# Refining a minibinder against a histidine kinase domain-containing protein

The target is a histidine kinase domain-containing protein, and the sequence used here may be just one domain of it. Its binding site is mostly helical, with nonpolar surfaces bordered by charged side chains and two short stretches of loop.

Target sequence: MLQKIPVLVSISTIQDKYGNNLGALCIGSDLTDHKLAEEARRKDMLLKEIHHRVKNNMQVISSLLSLQSRYIAEKKYKEMFRETRNRIKSMALIHEKLYQSRTLENINFREYITDMVHGLVLSYSDQGIALEIEADDISLGVDTAVPCGLIINELVTNALKHAFPERRGKITVGLYGDGTIELVVKDDGVGIPDSIDFRNTKTLGLRLVTILAEDQLSGEITLIRDKGAEFHIIFESK

The binder has 75 residues arranged in three helices.

Starting design: MSEEEKVIELLLKLLKFLRKYVKKQADKAKSPSDRKRYKFAYKIISKVLEFIEKFGSGDPEELLEVLELIVSALF

Predicted starting complex, target first:
């Protein structure tokens, strides 16, 4: 069975110095390398478009936060706006790092969550909180990696703010599997009272986590209340 | 009104502005990827605003944290 290769054929005449036709030159060009180059150029253009989107949106939002802070008299709230603007800038840089990975479908998610969670813990640096990250080397697409990062950010921030009144303890972030993915965020702090249904809670952050897990990831979220709070999000890799 | 209430009102106005902004950006988006991202943000902001209408906003810090997460969805 003969292999078929896409080719471009060019035919030229060959002449001596007197103009006499000596023959024809036929050149076939293998187009396989052109397809690889075209795909690489397309990915480069896509990365530039994403970089532009991130930069433009960051500029708009940072300017709005700065302008709104002018209407605030108390230093306490001005500082909250400044800190929020700085965290948004840091998140933009982290997302740009995700887009600069080898492919949009091959994000090193272990590195991403490690950098993000360490940054969060440093923001609460006056606490003696140990951080444990147990992440499989999983490739996630951007449409999955972004919601996962948002969930981890909110759940870890929630633990840092509320779980450790004595300013010590441990946070574990786990990511396991390859087809069916399990994301775990666990603390050994004071926990969430049994009387609170986190799905019907009045807190905006946990509501957002539920939306991300169930609507965006099409997954399931559960809470285990043994020696702290332990959230499990289970979803299919896309 | 208290400064806290003023901050909450400013943040609610910002969330409503962002919803309009992402809706407009989704309508203008040239690539399917950008359109999908802006539609995702519109959906999330709309659900957050619906929750706030039903249960209240929480304090300014909680609103800022939610705003931060929503903004990150635009990246």
């Amino acid at each position: 069975m003969l292999q078929k290769i896409p080719v471009l054929v060019s035919i030229s005449t060959i002449q001596d110095k007197y103009g006499n036709n000596l023959g024809a030159l036929c050149i076939g060009s293998d187009l396989t390398d052109h397809k690889l180059a075209e795909e690489a150029r397309r990915k480069d253009m896509l990365l530039k478009e994403i970089h532009h989107r991130v930069k433009n949106n960051m500029q708009v939002i940072s300017s709005l936060l700065s302008l709104q802070s002018r209407y605030i008299a108390e230093k306490k709230y001005k500082e909250m706006f400044r800190e929020t603007r700085n965290r948004i800038k840091s998140m933009a840089l982290i997302h740009e790092k995700l887009y600069q990975s080898r492919t949009l479908e091959n994000i090193n998610f272990r590195e991403y969550i490690t950098d993000m969670v360490h940054g969060l813990v440093l923001s609460y640096s006056d606490q003696g909180i140990a951080l444990e990250i147990e992440a499989d080397d999983i490739s996630l697409g951007v449409d999955t990696a972004v919601p996962c990062g948002l969930i981890i950010n909110e759940l870890v921030t929630n633990a840092l703010k509320h779980a450790f009144p004595e300013r010590r303890g441990k946070i574990t972030v786990g990511l396991y599997g390859d087809g069916t993915i399990e994301l775990v965020v666990k603390d050994d702090g004071v926990g969430i009272p049994d009387s609170i249904d986190f799905r019907n809670t009045k807190t905006l952050g946990l509501r957002l986590v539920t939306i991300l897990a169930e609507d965006q990831l099409s997954g399931e979220i559960t809470l285990i209340r043994d020696k702290g709070a332990e959230f499990h999000i289970i979803f299919e890799s896309k | 009104m208290s400064e806290e209430e003023k901050v909450i009102e400013l943040l609610l106005k910002l969330l409503k502005f962002l919803r309009k902004y992402v809706k407009k950006q989704a309508d203008k988006a040239k690539s399917p990827s950008d359109r999908k991202r802006y539609k995702f943000a519109y959906k999330i902001i709309s659900k957050v605003l619906e929750f706030i209408e039903k249960f209240g906003s929480g304090d300014p810090e909680e609103l800022l944290e939610v705003l931060e997460l929503i903004v990150s969805a635009l990246f």

All structures and binding effects described here are computed, and none has been measured in an experiment. Each design is made from the best one so far, called the template, and compared with it. Edits carry forward only when their design becomes the new template.

## The binder's third helix

The first edit, E62->L, is predicted to be strongly deleterious. Binder E62 lies against target L204 and hydrogen-bonds to its backbone. Leucine preserves the nonpolar contact, but its side chain cannot form that bond. The lost bond is a plausible cause, although a few contacts elsewhere also change. The starting design remains the template.

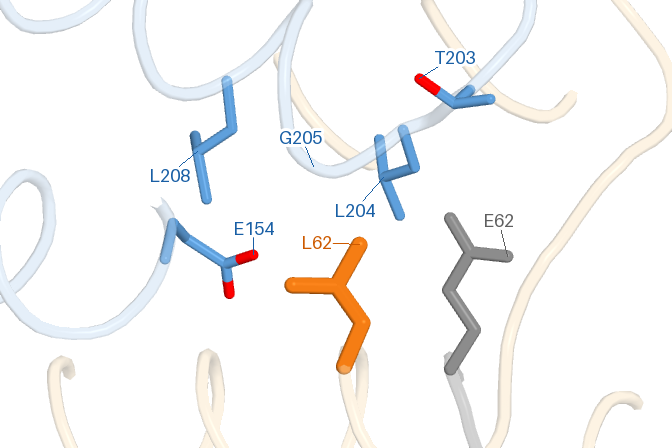
E62->L near target T203, L204 and G205, with the old side chain in gray, the new one in orange and target residues in blue. Each close-up shows one of several predicted models, with close polar atoms joined by dashes; a bond that most other predictions lack is treated as absent in the text.

L69->M + V71->A comes out ahead in the prediction. At binder position 69, methionine keeps leucine's contacts with target L150, E154 and L208 but gives up N153. At position 71, the smaller alanine still touches target I88 and no longer reaches I61.

Meanwhile, binder L14 and L67 gain contact with target L65, and binder V48 with target L208. A flexible side chain and a smaller one may let the helices settle more snugly, but neither edit can be credited separately. This design becomes the template.

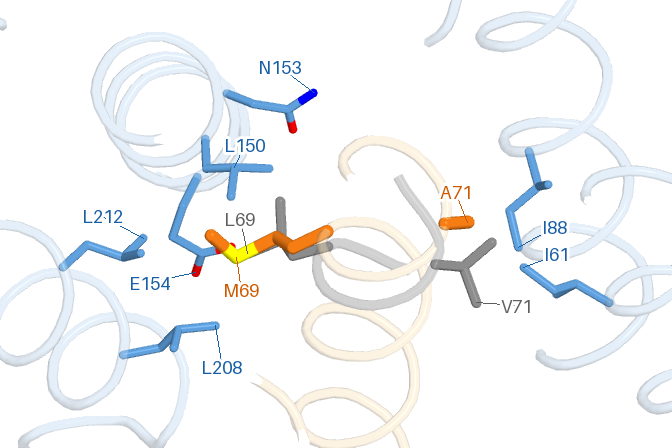
L69->M + V71->A among target I61, I88, L150, N153, E154 and L208.

## The first helix and target F81

V7->T is predicted to be neutral. Binder V7 sits against target I72, Y77 and F81, and threonine retains the two aromatic partners while losing I72. It has nearly the same branched shape as valine, which may explain why its hydroxyl is tolerated. The template keeps valine.

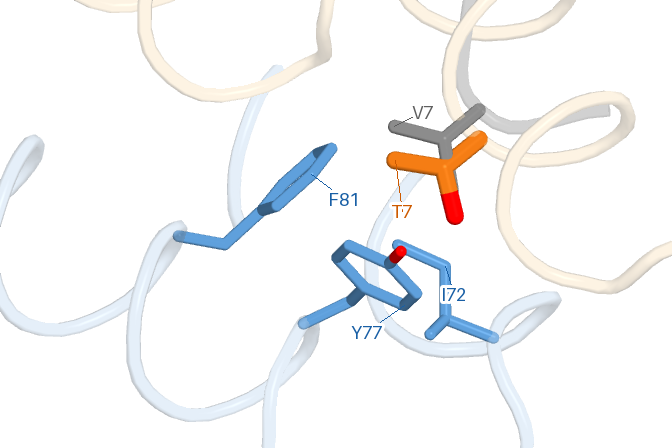
V7->T beside target I72, Y77 and F81.

One helical turn along, L11->K is computed to be highly unfavorable. Binder L11 rests on the ring of target F81, whereas lysine finds no stable partner on the target. The likely cost is both the loss of hydrophobic packing and the placement of a charge in nonpolar surroundings.

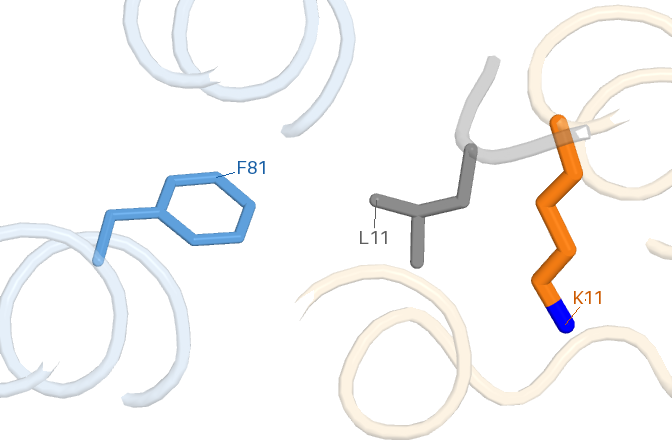
L11->K next to target F81.

L11->D + R37->K comes out far behind in the prediction. In the template, binder L11 touches target F81, while R37 on the binder's second helix hydrogen-bonds to target Y99 and lies against the similarly charged target R53. The edited binder cannot be placed reliably, so its contacts are unknown. Aspartate at position 11 would fit the earlier suggestion that charge is poorly tolerated there, but the edit at 37 may contribute too.

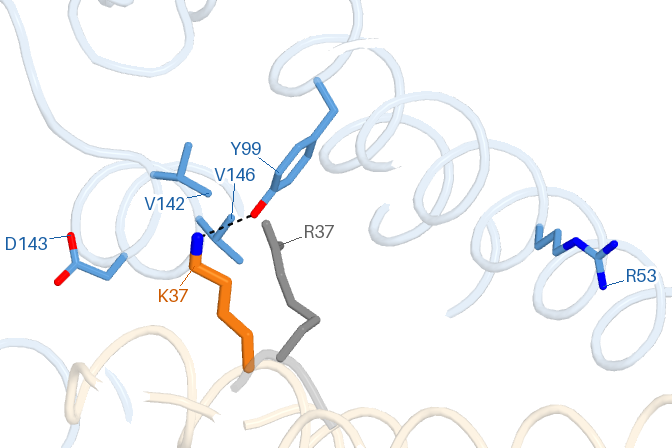
R37->K with target R53, Y99, D143 and V146.

## Contacts across the helical bundle

P60->F + L64->F is predicted to make little difference. At the start of the binder's third helix, F60 keeps proline's contact with target Y77 and adds M80. Binder F64 meets the same target residues as leucine did: M80, F81 and T84. The salt bridge from binder E61 to target K161 disappears, perhaps offsetting the added packing. Neither edit is kept.

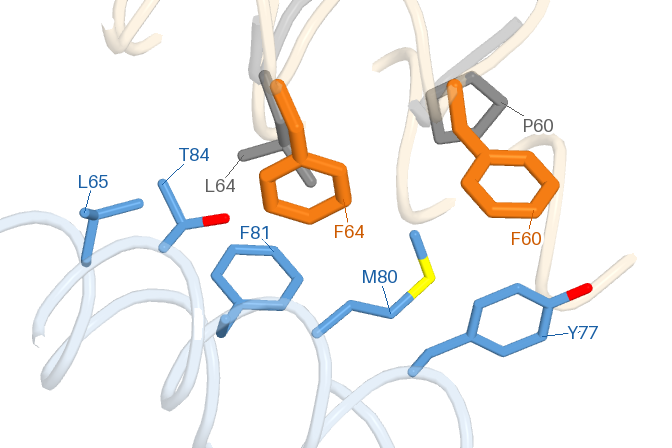
P60->F + L64->F facing target Y77, M80, F81 and T84.

K43->Y + V66->S comes out level with the template in the prediction. On the binder's second helix, K43 hydrogen-bonds to target Q216; tyrosine instead bonds to target D215 and leans on I211. On the third helix, V66 contacts target L204 and L208, while serine only grazes L204. A gain at one position could be masking a loss at the other, or both could matter little.

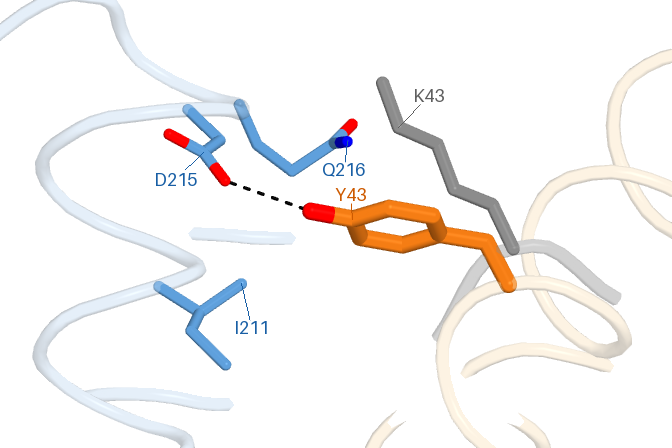
K43->Y near target I211, D215 and Q216.

V7->A + A71->L is expected to hurt substantially. In the template, binder V7 touches target I72, Y77 and F81, and binder A71 touches target I88. The prediction gives no dependable arrangement for the new complex. Alanine may leave a gap at position 7, and leucine may crowd position 71, but these possibilities cannot be told apart.

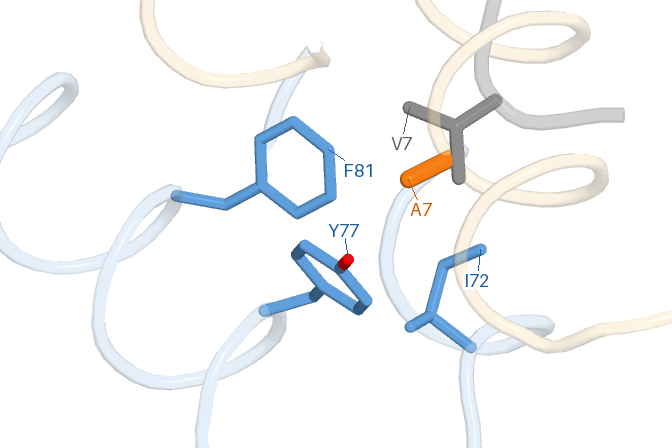
V7->A alongside target I72, Y77 and F81.

Y21->F + S72->N is computed to be neutral. Removing the hydroxyl from Y21, on the binder's first helix, removes a hydrogen bond to target N57 while the ring stays on target V60. On the third helix, S72 only brushes target M91, H95 and L150, and asparagine makes firmer contact with M91. The tyrosine's hydrogen bond seems dispensable, at least in this pairing. The template is unchanged.

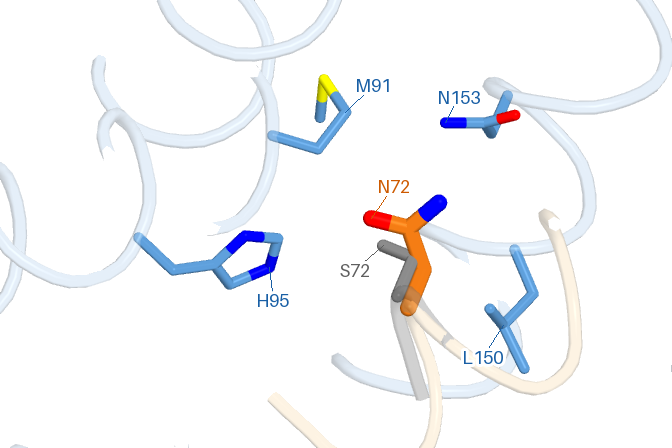
S72->N among target M91, H95, L150 and N153.

## The surface around target R87

E68->L is predicted to be neutral. E68, midway along the binder's third helix, contacts target T84, R87 and I88 and forms a salt bridge with R87. Leucine stays against R87 and I88 but loses T84 and the charge pairing. Binder E65 takes up a salt bridge with target R87, which may help balance the exchange.

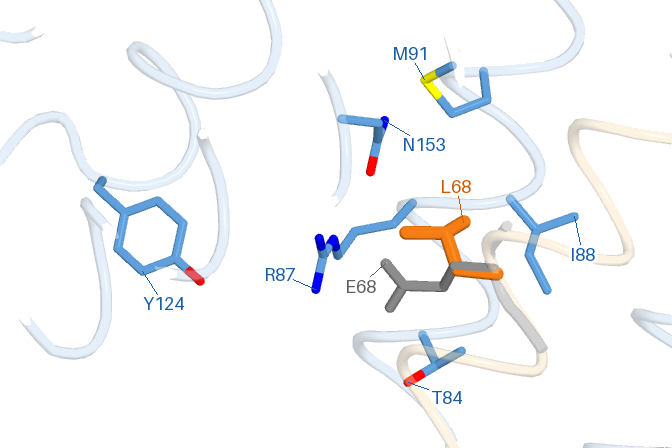
E68->L near target T84, R87, I88 and M91.

At the same position, E68->I is predicted to be beneficial. Isoleucine also surrenders the salt bridge, and binder E65 again pairs with target R87. Unlike leucine, however, it maintains contact with target T84 as well as R87 and I88.

The two isomers are similarly hydrophobic, so removing the charge cannot be the whole explanation. Isoleucine branches closer to the backbone, and that shape probably suits this surface better. The design becomes the template, carrying I68 along with M69 and A71.

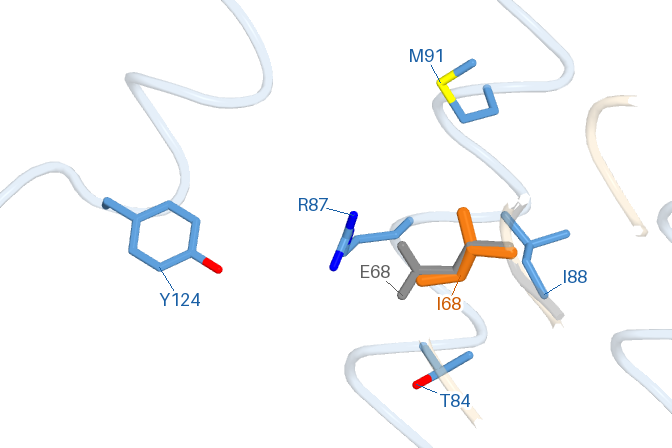
E68->I near target T84, R87, I88 and M91.

## The second helix and the C-terminus

F40->L is computed to be unfavorable. On the binder's second helix, F40 spans target P147, L150, L212 and Q216. Leucine keeps only Q216 from that set and picks up target V146. Since both side chains are nonpolar, the result suggests that this patch needs the reach and broad face of the ring.

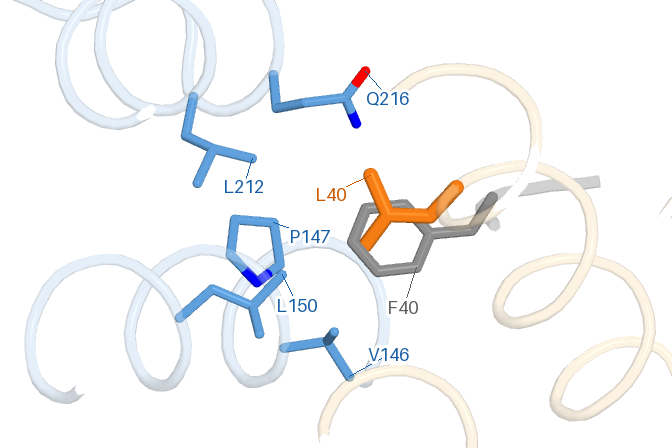
F40->L with target V146, P147, L150, L212 and Q216.

At the binder's last residue, F75->L comes out far behind in the prediction. Phenylalanine nestles among target V54, N57, M58, I88, M91, A92 and H95, with backbone hydrogen bonds to target R53 and Y99. Leucine loses the contacts with N57, M58 and I88, as well as the bond to Y99. It appears too small to fill this pocket.

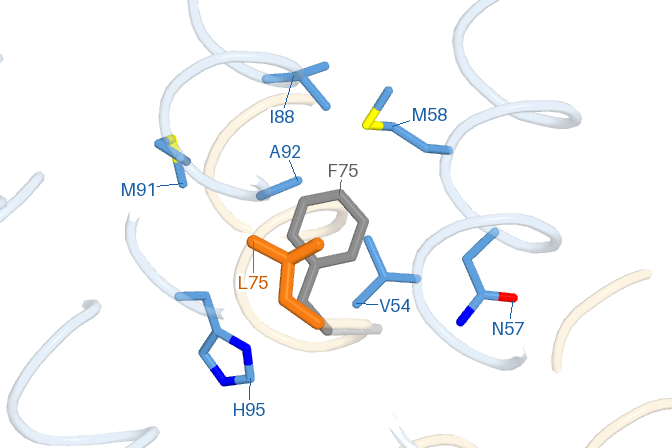
F75->L surrounded by target V54, N57, M58, I88, M91, A92 and H95.

L18->Q + F75->W is predicted to be severely deleterious. In the template, L18 on the binder's first helix touches target I61, and binder F75 occupies the pocket just described. No trustworthy placement emerges for the edited binder. Tryptophan might be too bulky for the pocket, or glutamine too polar for target I61, so this design does not settle whether a larger ring alone would fit.

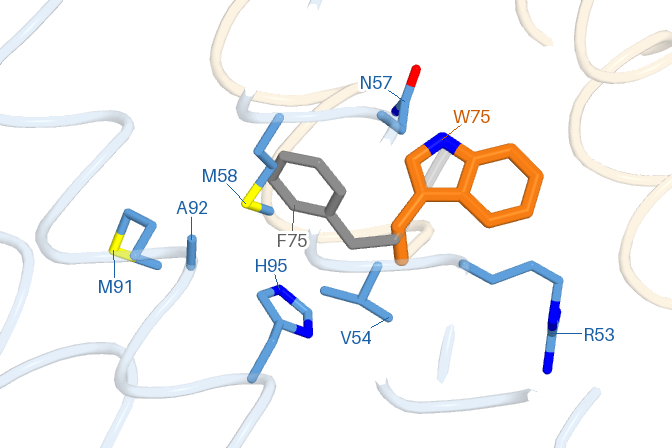
F75->W among target R53, V54, M58, M91, A92 and H95.

## The ends and middle of the interface

On the binder's first helix, E3->Q + F17->M is expected to hurt. Binder E3 hydrogen-bonds to the backbone of target A73 and E74 and touches both, along with Y77; glutamine retains only the Y77 contact. Binder F17 lies on target L64, whereas methionine merely skims target L64 and Q68. A carboxylate generally accepts hydrogen bonds more strongly than an amide, and a ring offers a broader surface than methionine, so either edit could be responsible.

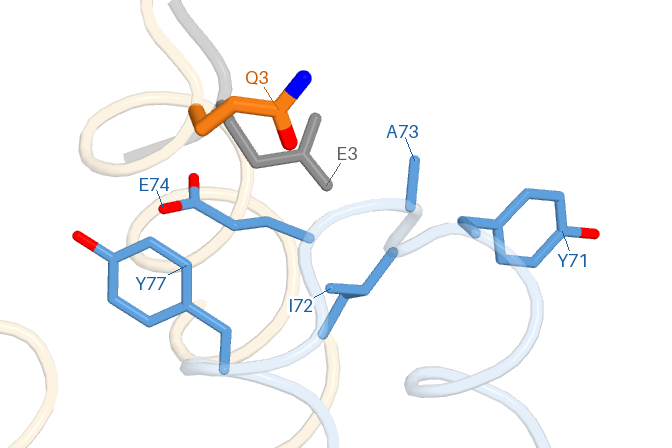
E3->Q beside target I72, A73, E74 and Y77.

S72->I + F75->L comes out behind in the prediction. Isoleucine at binder position 72 sits against target M91 and L150, which serine hardly reaches. Binder L75 contacts target V54, M58, A92 and H95, but lacks phenylalanine's packing with N57, I88 and M91, and its backbone bonds to target H95 in place of Y99. The setback is smaller than for F75->L alone, suggesting that binder I72 partly compensates for the missing ring.

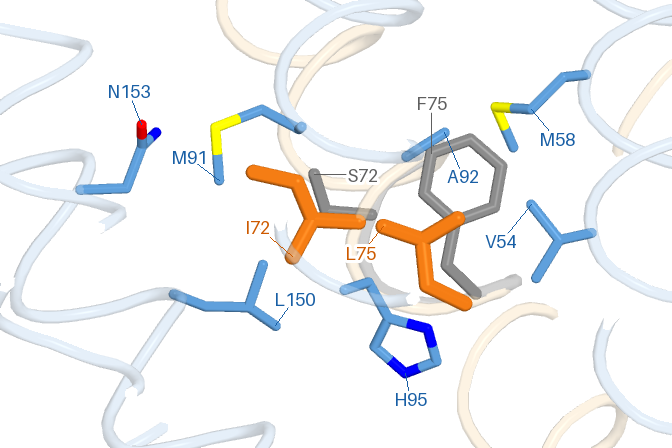
S72->I + F75->L with target V54, M58, M91, A92, H95 and L150.

F40->N + L67->H is computed to be strongly unfavorable. Binder F40 covers target P147, L150, L212 and Q216, but asparagine makes only a glancing contact with Q216. On the binder's third helix, L67 meets target I61 and L65, while histidine leaves both and scarcely reaches target I88. Losing packing on two nonpolar patches probably explains the large drop, though the share due to each edit is unknown.

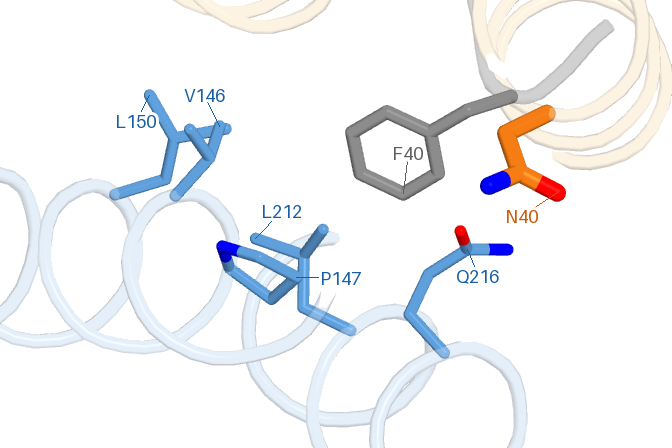
F40->N facing target V146, P147, L150, L212 and Q216.

## The whole interface

The best design is the template carrying E68->I + L69->M + V71->A, all on the third helix. It comes out far ahead of the starting design in the prediction, and its interface is modelled with confidence.

Final design: MSEEEKVIELLLKLLKFLRKYVKKQADKAKSPSDRKRYKFAYKIISKVLEFIEKFGSGDPEELLEVLIMIASALF

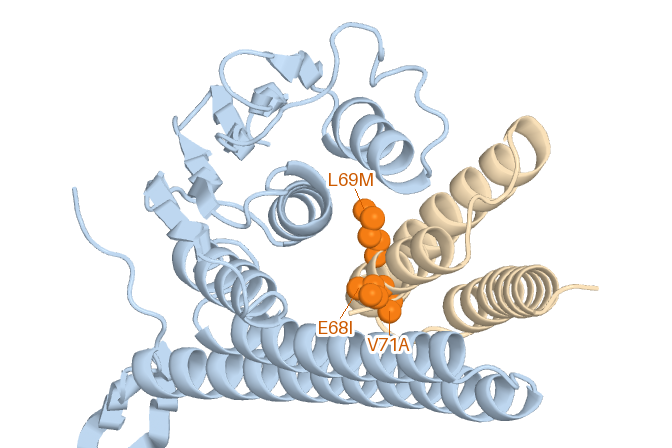
The whole final complex, with the target in pale blue, the binder in pale orange and the side chains from E68->I + L69->M + V71->A as orange spheres.

For this target, the predictions favor phenylalanine at two binder positions: F75 in the pocket lined by target V54, M58, I88, M91 and H95, and F40 across target P147, L150 and L212. Leucine falls short at both. On the third helix, they favor isoleucine at 68 against target T84, R87 and I88, and methionine at 69 together with a small alanine at 71.

They also favor keeping binder L11 on target F81, and binder E62 bonded to the backbone of target L204. Binder E3, F17, L18 and L67 look worth preserving, although that evidence comes only from paired edits. Binder positions 21, 43, 60, 64, 66 and 72 appear more forgiving in the combinations tried, and position 7 accepts threonine.

The changes to avoid, according to the predictions, are adding a charge at binder position 11, shrinking the rings at 40 and 75, and replacing the hydrogen-bonding side chain at 62 with a nonpolar one.